Binder Design Against a VOC Domain-Containing Protein

The target is a VOC domain-containing protein from Gammaproteobacteria.

Target sequence: MKLAAIRIPCQNLKDAQAFYVDKLGLNPAFGSPSEGFVGMQLQNVQLILEPQEQGEFECGRYLGFSLAVEDINTFYSEACARGVLFSNKPEKQSWGGIMTHMYDNSGNIFSVIEV

Starting design: DPRFLPPDSPAGRLAQFERDLRRFFRMRRRLQRVVAAERRSGNEGLRILVAAYRSRLARLSERLERQLEELAAQ

Predicted structure:
């Protein structure tokens, strides 16, 4: 069993592609905003950007995954300089990890942790 | 403005049916594009989207059938 893909609802696919590909540096894999879907490869998992659907697949929620980075303070500072919004600066958690949460351009939320 | 109609009124039910019908055709066009892209590459992510969009269209079709029956009964 493996995690094959995570589907992400988006308000605007062109802006979402700019966020995930240009600001976060993820690798594009398939599709385009004009086709109505944009796929990206993150190691062995695909992140798939799709238009939101009212009542079924809406933006503005926790996406339920974590991105792991090597130097979270540098990542945070550089991402902030590019206009990325976070819940707070990276902070040590009770379980020992260092974590923050990132907002994408559609108001979705996911955690970022240091490994 | 149809967006402000009571949802359980005859006019409100018609407005909701029309919104869902437009949603259905939008999703069908998107499914056609995903299927075409999957045929070209066989990408796993595209296969996932094909299955997901087929399932969503089936659920939306069932909803539209119920709404049409309700409109016919009023």
């Amino acid at each position: 069993m493996k995690l094959a893909a995570i589907r992400i609802p988006c308000q605007n696919l062109k802006d979402a592609q700019a966020f995930y590909v240009d600001k976060l540096g993820l690798n594009p894999a398939f599709g385009s905003p004009s086709e109505g879907f944009v796929g990206m490869q993150l190691q062995n998992v695909q992140l798939i950007l799709e238009p939101q659907e009212q009542g079924e697949f809406e933006c503005g929620r926790y996406l339920g995954f974590s991105l792991a980075v090597e130097d979270i303070n540098t990542f945070y500072s550089e991402a902030c300089a590019r206009g990325v919004l976070f819940s707070n600066k990276p902070e040590k958690q009770s379980w020992g990890g260092i974590m923050t949460h990132m907002y994408d351009n559609s108001g979705n939320i996911f955690s970022v942790i240091e490994v | 403005d149809p967006r402000f109609l009571p949802p359980d009124s005859p006019a409100g039910r018609l407005a909701q049916f029309e919104r869902d019908l437009r949603r259905f055709f939008r999703m069908r066009r998107r499914l056609q594009r995903v299927v075409a892209a999957e045929r070209r590459s066989g990408n796993e992510g595209l296969r996932i989207l094909v299955a997901a969009y087929r399932s969503r269209l089936a659920r939306l079709s069932e909803r539209l059938e119920r709404q049409l029956e309700e409109l016919a009964a009023q």

The structures and binding outcomes below are all calculated, not measured.

1. What happens when the starting design, the first baseline, takes Gln32Lys + Arg33Asn, two neighbors on helix 1? Result: the new design is predicted to bind more tightly and becomes the baseline. Arg33 packs against the target's Glu35; Asn33 still does, and its side chain also hydrogen-bonds to that residue's backbone and reaches the target's Phe37. Residue 32 has no lasting target contact before or after. The small polar Asn probably suits this spot, though the two mutations are not separated.

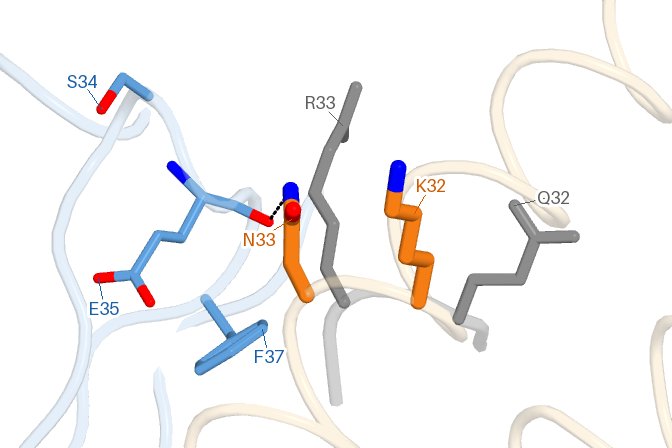
Close-up of Arg33Asn and Gln32Lys near the target's Ser34, Glu35 and Phe37, with the old side chains gray, the new ones orange and the target blue. Here and below, any dashes link polar atoms that lie close in one sampled model; the text counts only contacts that most of the models share.

2. How does the baseline respond to Arg30Leu + Arg40Met on helix 1 and Tyr53Glu on helix 2? Result: this design ranks far worse, so the baseline stays. Arg30 and Arg40 form salt bridges with the target's Glu53 and Glu35, while Tyr53 hydrogen-bonds to the target's Glu50. The model finds no reliable placement for the triple mutant. A likely reason is charge: two positive partners for an acidic surface go, and a negative one arrives. Which mutation hurts most is unknown.

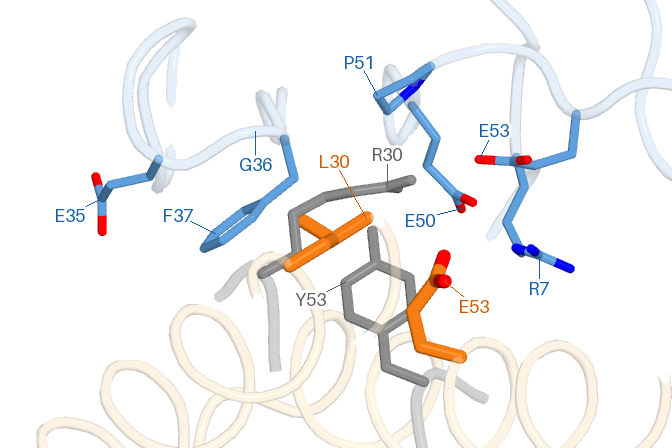
Close-up of Arg30Leu and Tyr53Glu, with the target's Glu50, Pro51 and Glu53 among the residues drawn.

3. What do Met27Asn on helix 1 and Leu46His on helix 2 do together? Result: the calculation sees about the same binding, and the baseline is kept. Asn27 gains a hydrogen bond to the target's Glu53, which Met27 only grazes. His46 still packs against the target's Phe30 and Phe37, as Leu46 does. Elsewhere, Asn33 loses its contacts with the target's Glu35. Gains and losses may roughly cancel.

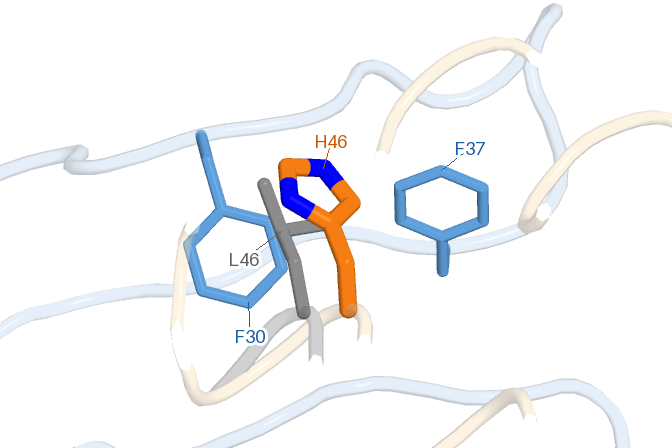
Close-up of Leu46His beside the target's Phe30 and Phe37.

4. What if the baseline takes Asn33Gln on helix 1 with Leu49Trp + Arg56Gln on helix 2? Result: the design is strongly disfavored by the calculation and is not carried forward. Leu49 packs among the target's Arg7, Phe37, Ile48 and Glu50, Asn33 holds the backbone of Glu35, and Arg56 pairs with Glu56. With all three changed, the predicted pose is no longer trustworthy. Trp is much larger than Leu and may not fit, but the trial cannot single it out.

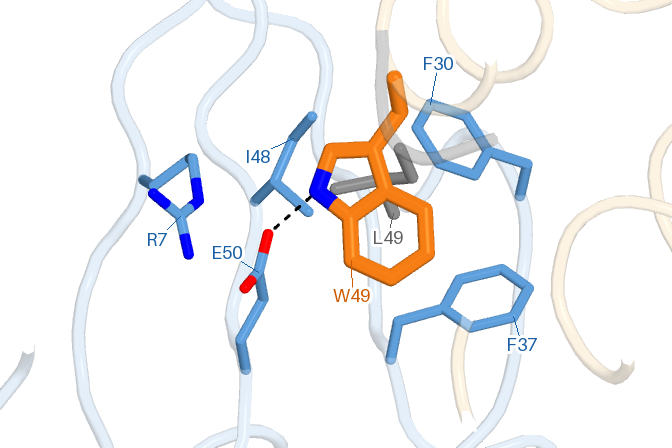
Close-up of Leu49Trp, with the target's Arg7, Phe30, Phe37, Ile48 and Glu50.

5. Do Arg23Lys on helix 1 and Asn43Asp in the loop between the helices change the picture? Result: barely; the design ranks level with the baseline, which stays in place. Residue 23 only skims the target near Glu53 and Gln54 with either side chain. Asp43 keeps both contacts of Asn43, packing on the target's Phe30 and hydrogen-bonding to its Gln46. The unchanged contacts fit the unchanged ranking.

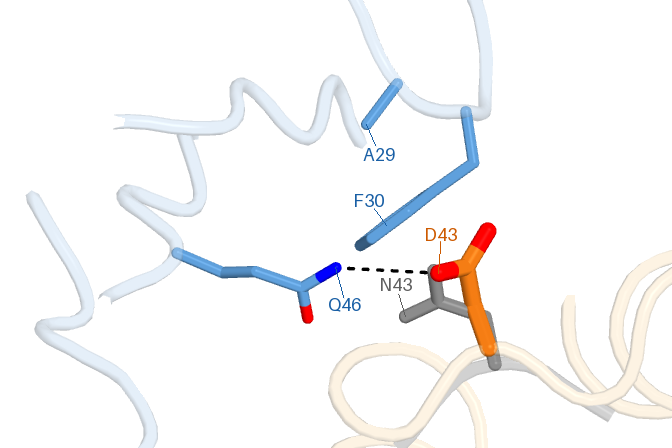
Close-up of Asn43Asp near the target's Ala29, Phe30 and Gln46.

6. How does the baseline fare with Tyr53Met + Arg56Phe, both on helix 2? Result: it is expected to be a far weaker binder, and the baseline remains. Tyr53 hydrogen-bonds to and packs on the target's Glu50; Met53 has no steady contact. Phe56 still packs on the target's Glu56 but cannot form Arg56's salt bridge. The loss of polar and charged partners for acidic residues probably matters, though the pair leaves the blame shared.

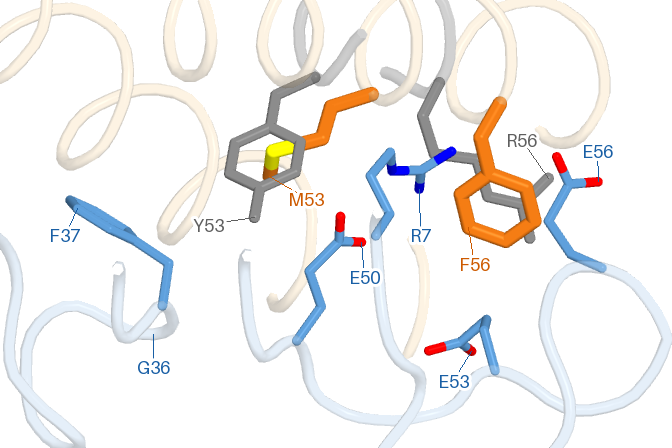
Close-up of Arg56Phe and Tyr53Met, with the target's Glu50, Glu53 and Glu56 among the residues drawn.

7. What if Arg56Phe comes instead with Ile48Val, also on helix 2? Result: there is no real change in predicted binding, and the baseline holds. Phe56 again gives up the salt bridge to the target's Glu56, but packs on both Glu53 and Glu56. Val48, like Ile48, only brushes the target's strand around Ala4 and Ala5. Since Phe56 is tolerated here, the loss of Tyr53 looks the likelier problem in the previous design, unless Val48 compensates.

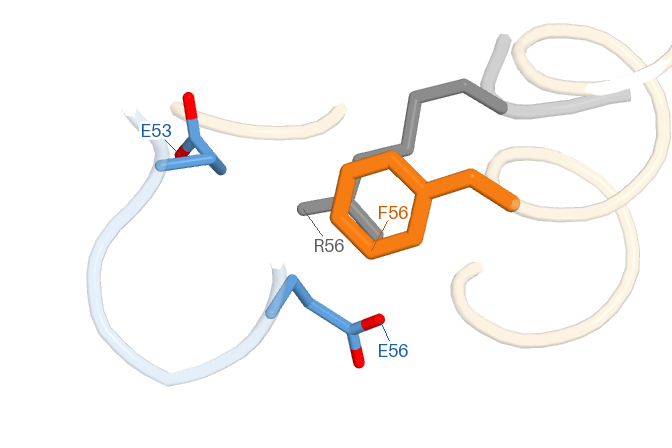
Close-up of Arg56Phe beside the target's Glu53 and Glu56.

8. What do Arg19Ile + Arg30Ile on helix 1 and Asn43Glu in the loop do to the baseline? Result: the design ranks better and becomes the new baseline. Ile30 loses Arg30's salt bridge to the target's Glu53 but still packs on Gly36 and Pro51. Arg26 now pairs with that Glu53 instead. Glu43 keeps the contacts of Asn43, and residue 19 touches nothing on the target. A greasy side chain plausibly suits Gly36 and Pro51, but the gain belongs to the trio.

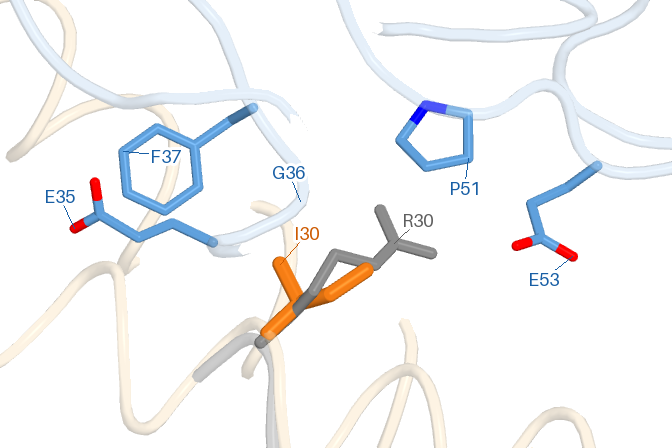
Close-up of Arg30Ile, with the target's Glu35, Gly36, Phe37, Pro51 and Glu53.

9. What follows from Arg22Ala on helix 1 with Leu46His on helix 2? Result: the design is predicted to bind more weakly, so the baseline stands. His46 keeps its packing on the target's Phe30 but loses Phe37, which Leu46 also covers. Residue 22 has no lasting target contact in either form. The more polar His is probably a poorer match for two aromatic rings, although Arg22Ala could contribute indirectly.

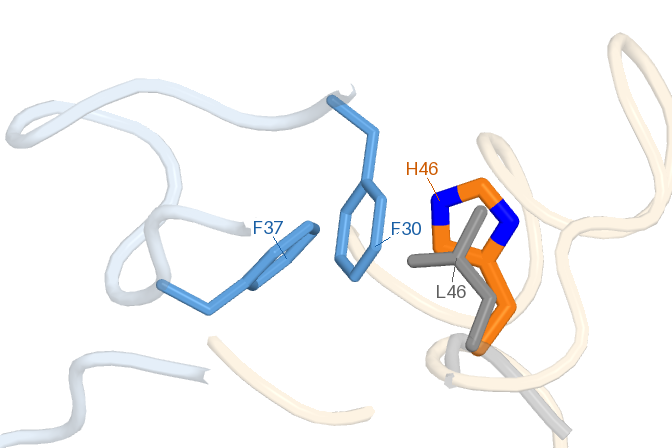
Close-up of Leu46His beside the target's Phe30 and Phe37.

10. Does it matter if the baseline takes Leu5Tyr near the start of the chain and Ser55Asp on helix 2? Result: hardly; the calculation places the two designs about level, and the baseline is unchanged. Neither position has a steady contact with the target, before or after. Changes this far from the interface would be expected to have little direct effect.

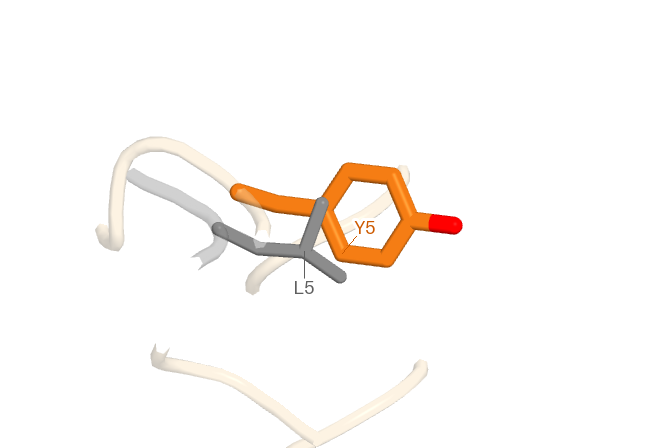
Close-up of Leu5Tyr, with no target residue near enough to be drawn.

11. How does the baseline take Val34Tyr on helix 1 and Ala52Gln on helix 2? Result: badly; the design ranks far worse and is dropped. Val34 packs on the target's Phe37, and Ala52 just grazes its Arg7. For the double mutant, the model offers no dependable pose. Both new side chains are larger, so crowding is a reasonable suspicion, but the two effects cannot be separated.

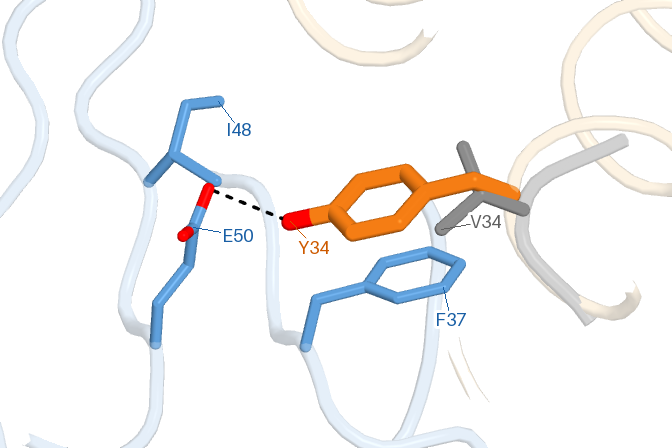
Close-up of Val34Tyr, with the target's Phe37, Ile48 and Glu50.

12. What if Ile48Trp + Arg56His are made on helix 2? Result: the calculation strongly disfavors this design, and the baseline is retained. Ile48 lightly touches the target around Ala4, Ala5 and Arg7. Arg56 makes salt bridges to the target's Glu50 and Glu56, despite sitting near the like-charged Arg7. The binding pose becomes uncertain with both changed. Trp's bulk may be the difficulty, since the smaller Val48 is tolerated earlier, but losing Arg56 may also count.

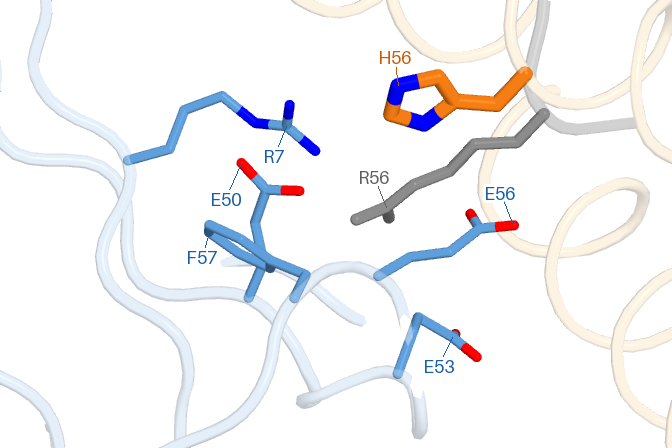
Close-up of Arg56His, with the target's Arg7, Glu50, Glu53, Glu56 and Phe57.

13. What do Arg29Glu + Asn33Asp on helix 1 and Glu44Asp on helix 2 do? Result: the design is expected to be a much weaker binder, leaving the baseline as it was. Asp33 still packs on the target's Glu35 but loses the hydrogen bond to its backbone. Asp44 loses the salt bridge that Glu44 makes with the target's Lys2. Residue 29 has no steady contact either way. Placing negative Asp33 against negative Glu35 is probably unfavorable, though it is one change of three.

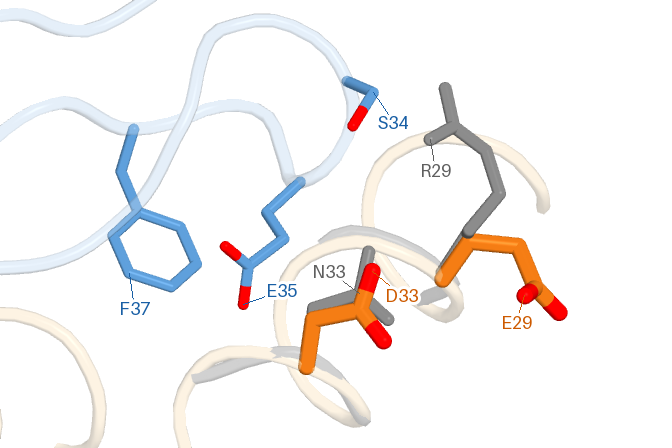
Close-up of Asn33Asp and Arg29Glu near the target's Ser34, Glu35 and Phe37.

14. How does the baseline respond to Gly45Glu + Tyr53Leu, both on helix 2? Result: it ranks far worse, and the baseline continues. Gly45 hydrogen-bonds through its backbone to the target's Gln46, and Tyr53 hydrogen-bonds to the target's Glu50. Neither contact can be confirmed in the mutant, whose pose is unreliable. Leu's side chain cannot hydrogen-bond, which may explain part of the loss; the share due to Glu45 is unclear.

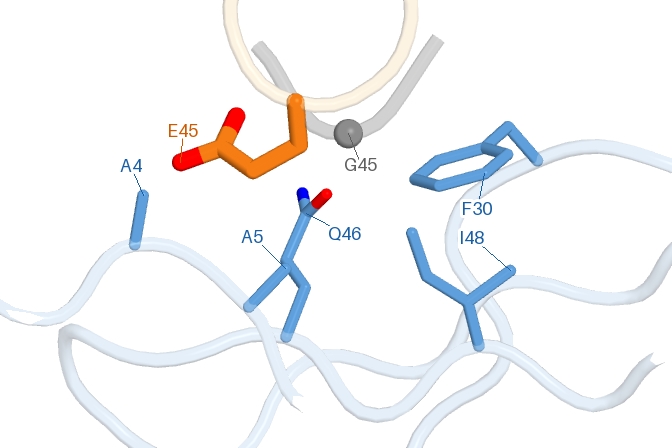
Close-up of Gly45Glu, with the target's Ala4, Ala5, Phe30, Gln46 and Ile48.

15. What happens with Arg3Ser in the leading loop and Met27Asn on helix 1? Result: this design is favored by the calculation and becomes the baseline. Met27 packs on the target's Glu53, while Asn27 hydrogen-bonds to it. Residue 3 has no lasting target contact in either form. A polar partner for a charged residue is a sensible reason for the gain, but Arg3Ser is not ruled out as a contributor.

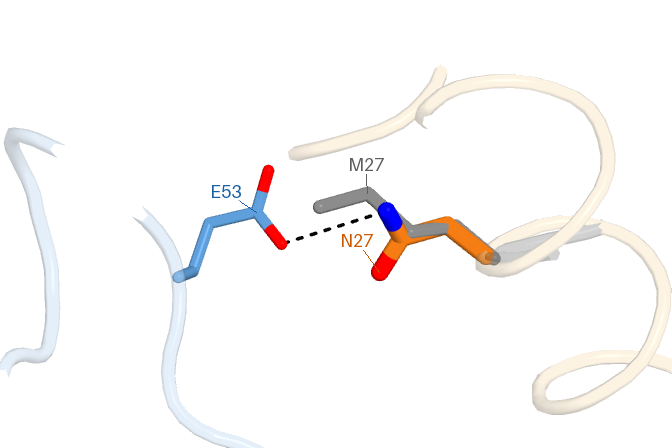
Close-up of Met27Asn beside the target's Glu53.

16. What if helix 2 takes Glu44Gln + Leu46Arg + Arg56His? Result: the design is predicted to bind far more weakly, and the baseline stays. Glu44 pairs with the target's Lys2, Leu46 packs on Phe30 and Phe37, and Arg56 pairs with Glu56. No trustworthy pose emerges for the mutant. Putting a charged Arg where Leu meets two aromatic rings is a likely cost, alongside two lost charges of the baseline.

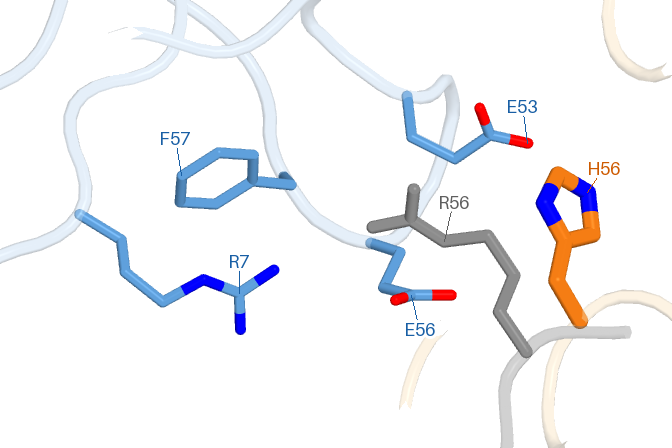
Close-up of Arg56His, laid onto the earlier design's pose, with the target's Arg7, Glu53, Glu56 and Phe57.

17. How does the baseline take Arg23Lys + Ile30Asn on helix 1 and Gly45Phe on helix 2? Result: it ranks far worse and is not adopted. Arg23 forms a salt bridge with the target's Glu53, Ile30 packs on Gly36 and Pro51, and Gly45 offers its backbone to Gln46. The model cannot place the mutant with confidence. Polar Asn30 gives up a greasy contact and Phe45 adds bulk, so either may be at fault.

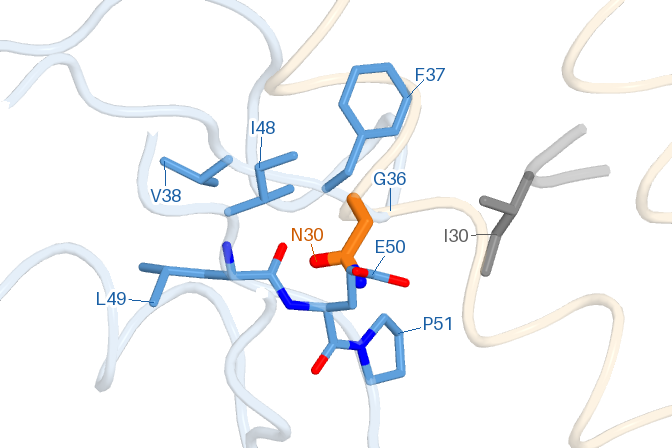
Close-up of Ile30Asn, laid onto the earlier design's pose, with the target's Gly36, Phe37 and Pro51 among the residues drawn.

The best design overall is the one carrying Arg3Ser + Met27Asn on top of the earlier accepted mutations. It is predicted to bind far more tightly than the starting design.

Final design: DPSFLPPDSPAGRLAQFEIDLRRFFRNRRILKNVVAAERRSGEEGLRILVAAYRSRLARLSERLERQLEELAAQ

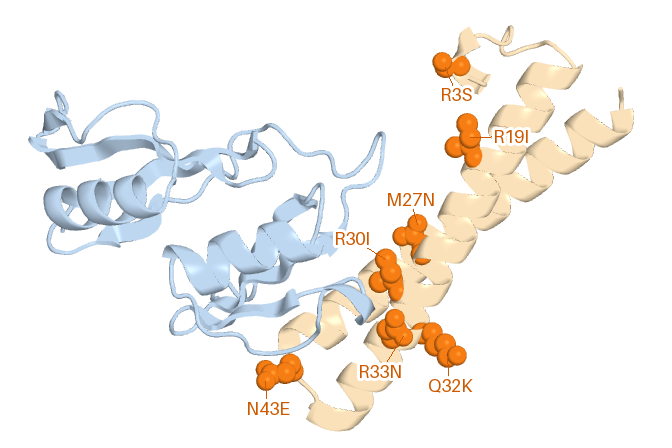
The whole final complex, with the target pale blue, the binder pale orange and the side chains that differ from the start shown as orange spheres.

What this target wants from a binder

The predictions favor a greasy center with polar and charged contacts around it. Binder residues Val34, Ala37, Leu46 and Leu49 cover the target's Phe37, and Leu46 also covers Phe30. His at 46 ranges from neutral to worse, and Arg there appears only in a failing group. Ile30 suits Gly36 and Pro51, but Leu30 and Asn30 both fall in failing groups, so greasiness alone is no guarantee.

Around this center, the target's acidic residues favor positive or hydrogen-bonding partners: Arg23, Arg26 and Asn27 for Glu53, Arg40 for Glu35, Tyr53 for Glu50, and Arg56 and Arg59 for Glu56. Every replacement of Tyr53 falls in a far weaker design, always with other mutations. Arg56 is less strict, since Phe is tolerated once. Asn33 serves the backbone of Glu35, and Glu44 answers the target's Lys2.

The predictions advise against extra negative charge beside Glu35 or Glu50, and caution against large side chains at 34, 45, 48 and 49. Because most mutations arrive in groups, these are leanings to test one at a time.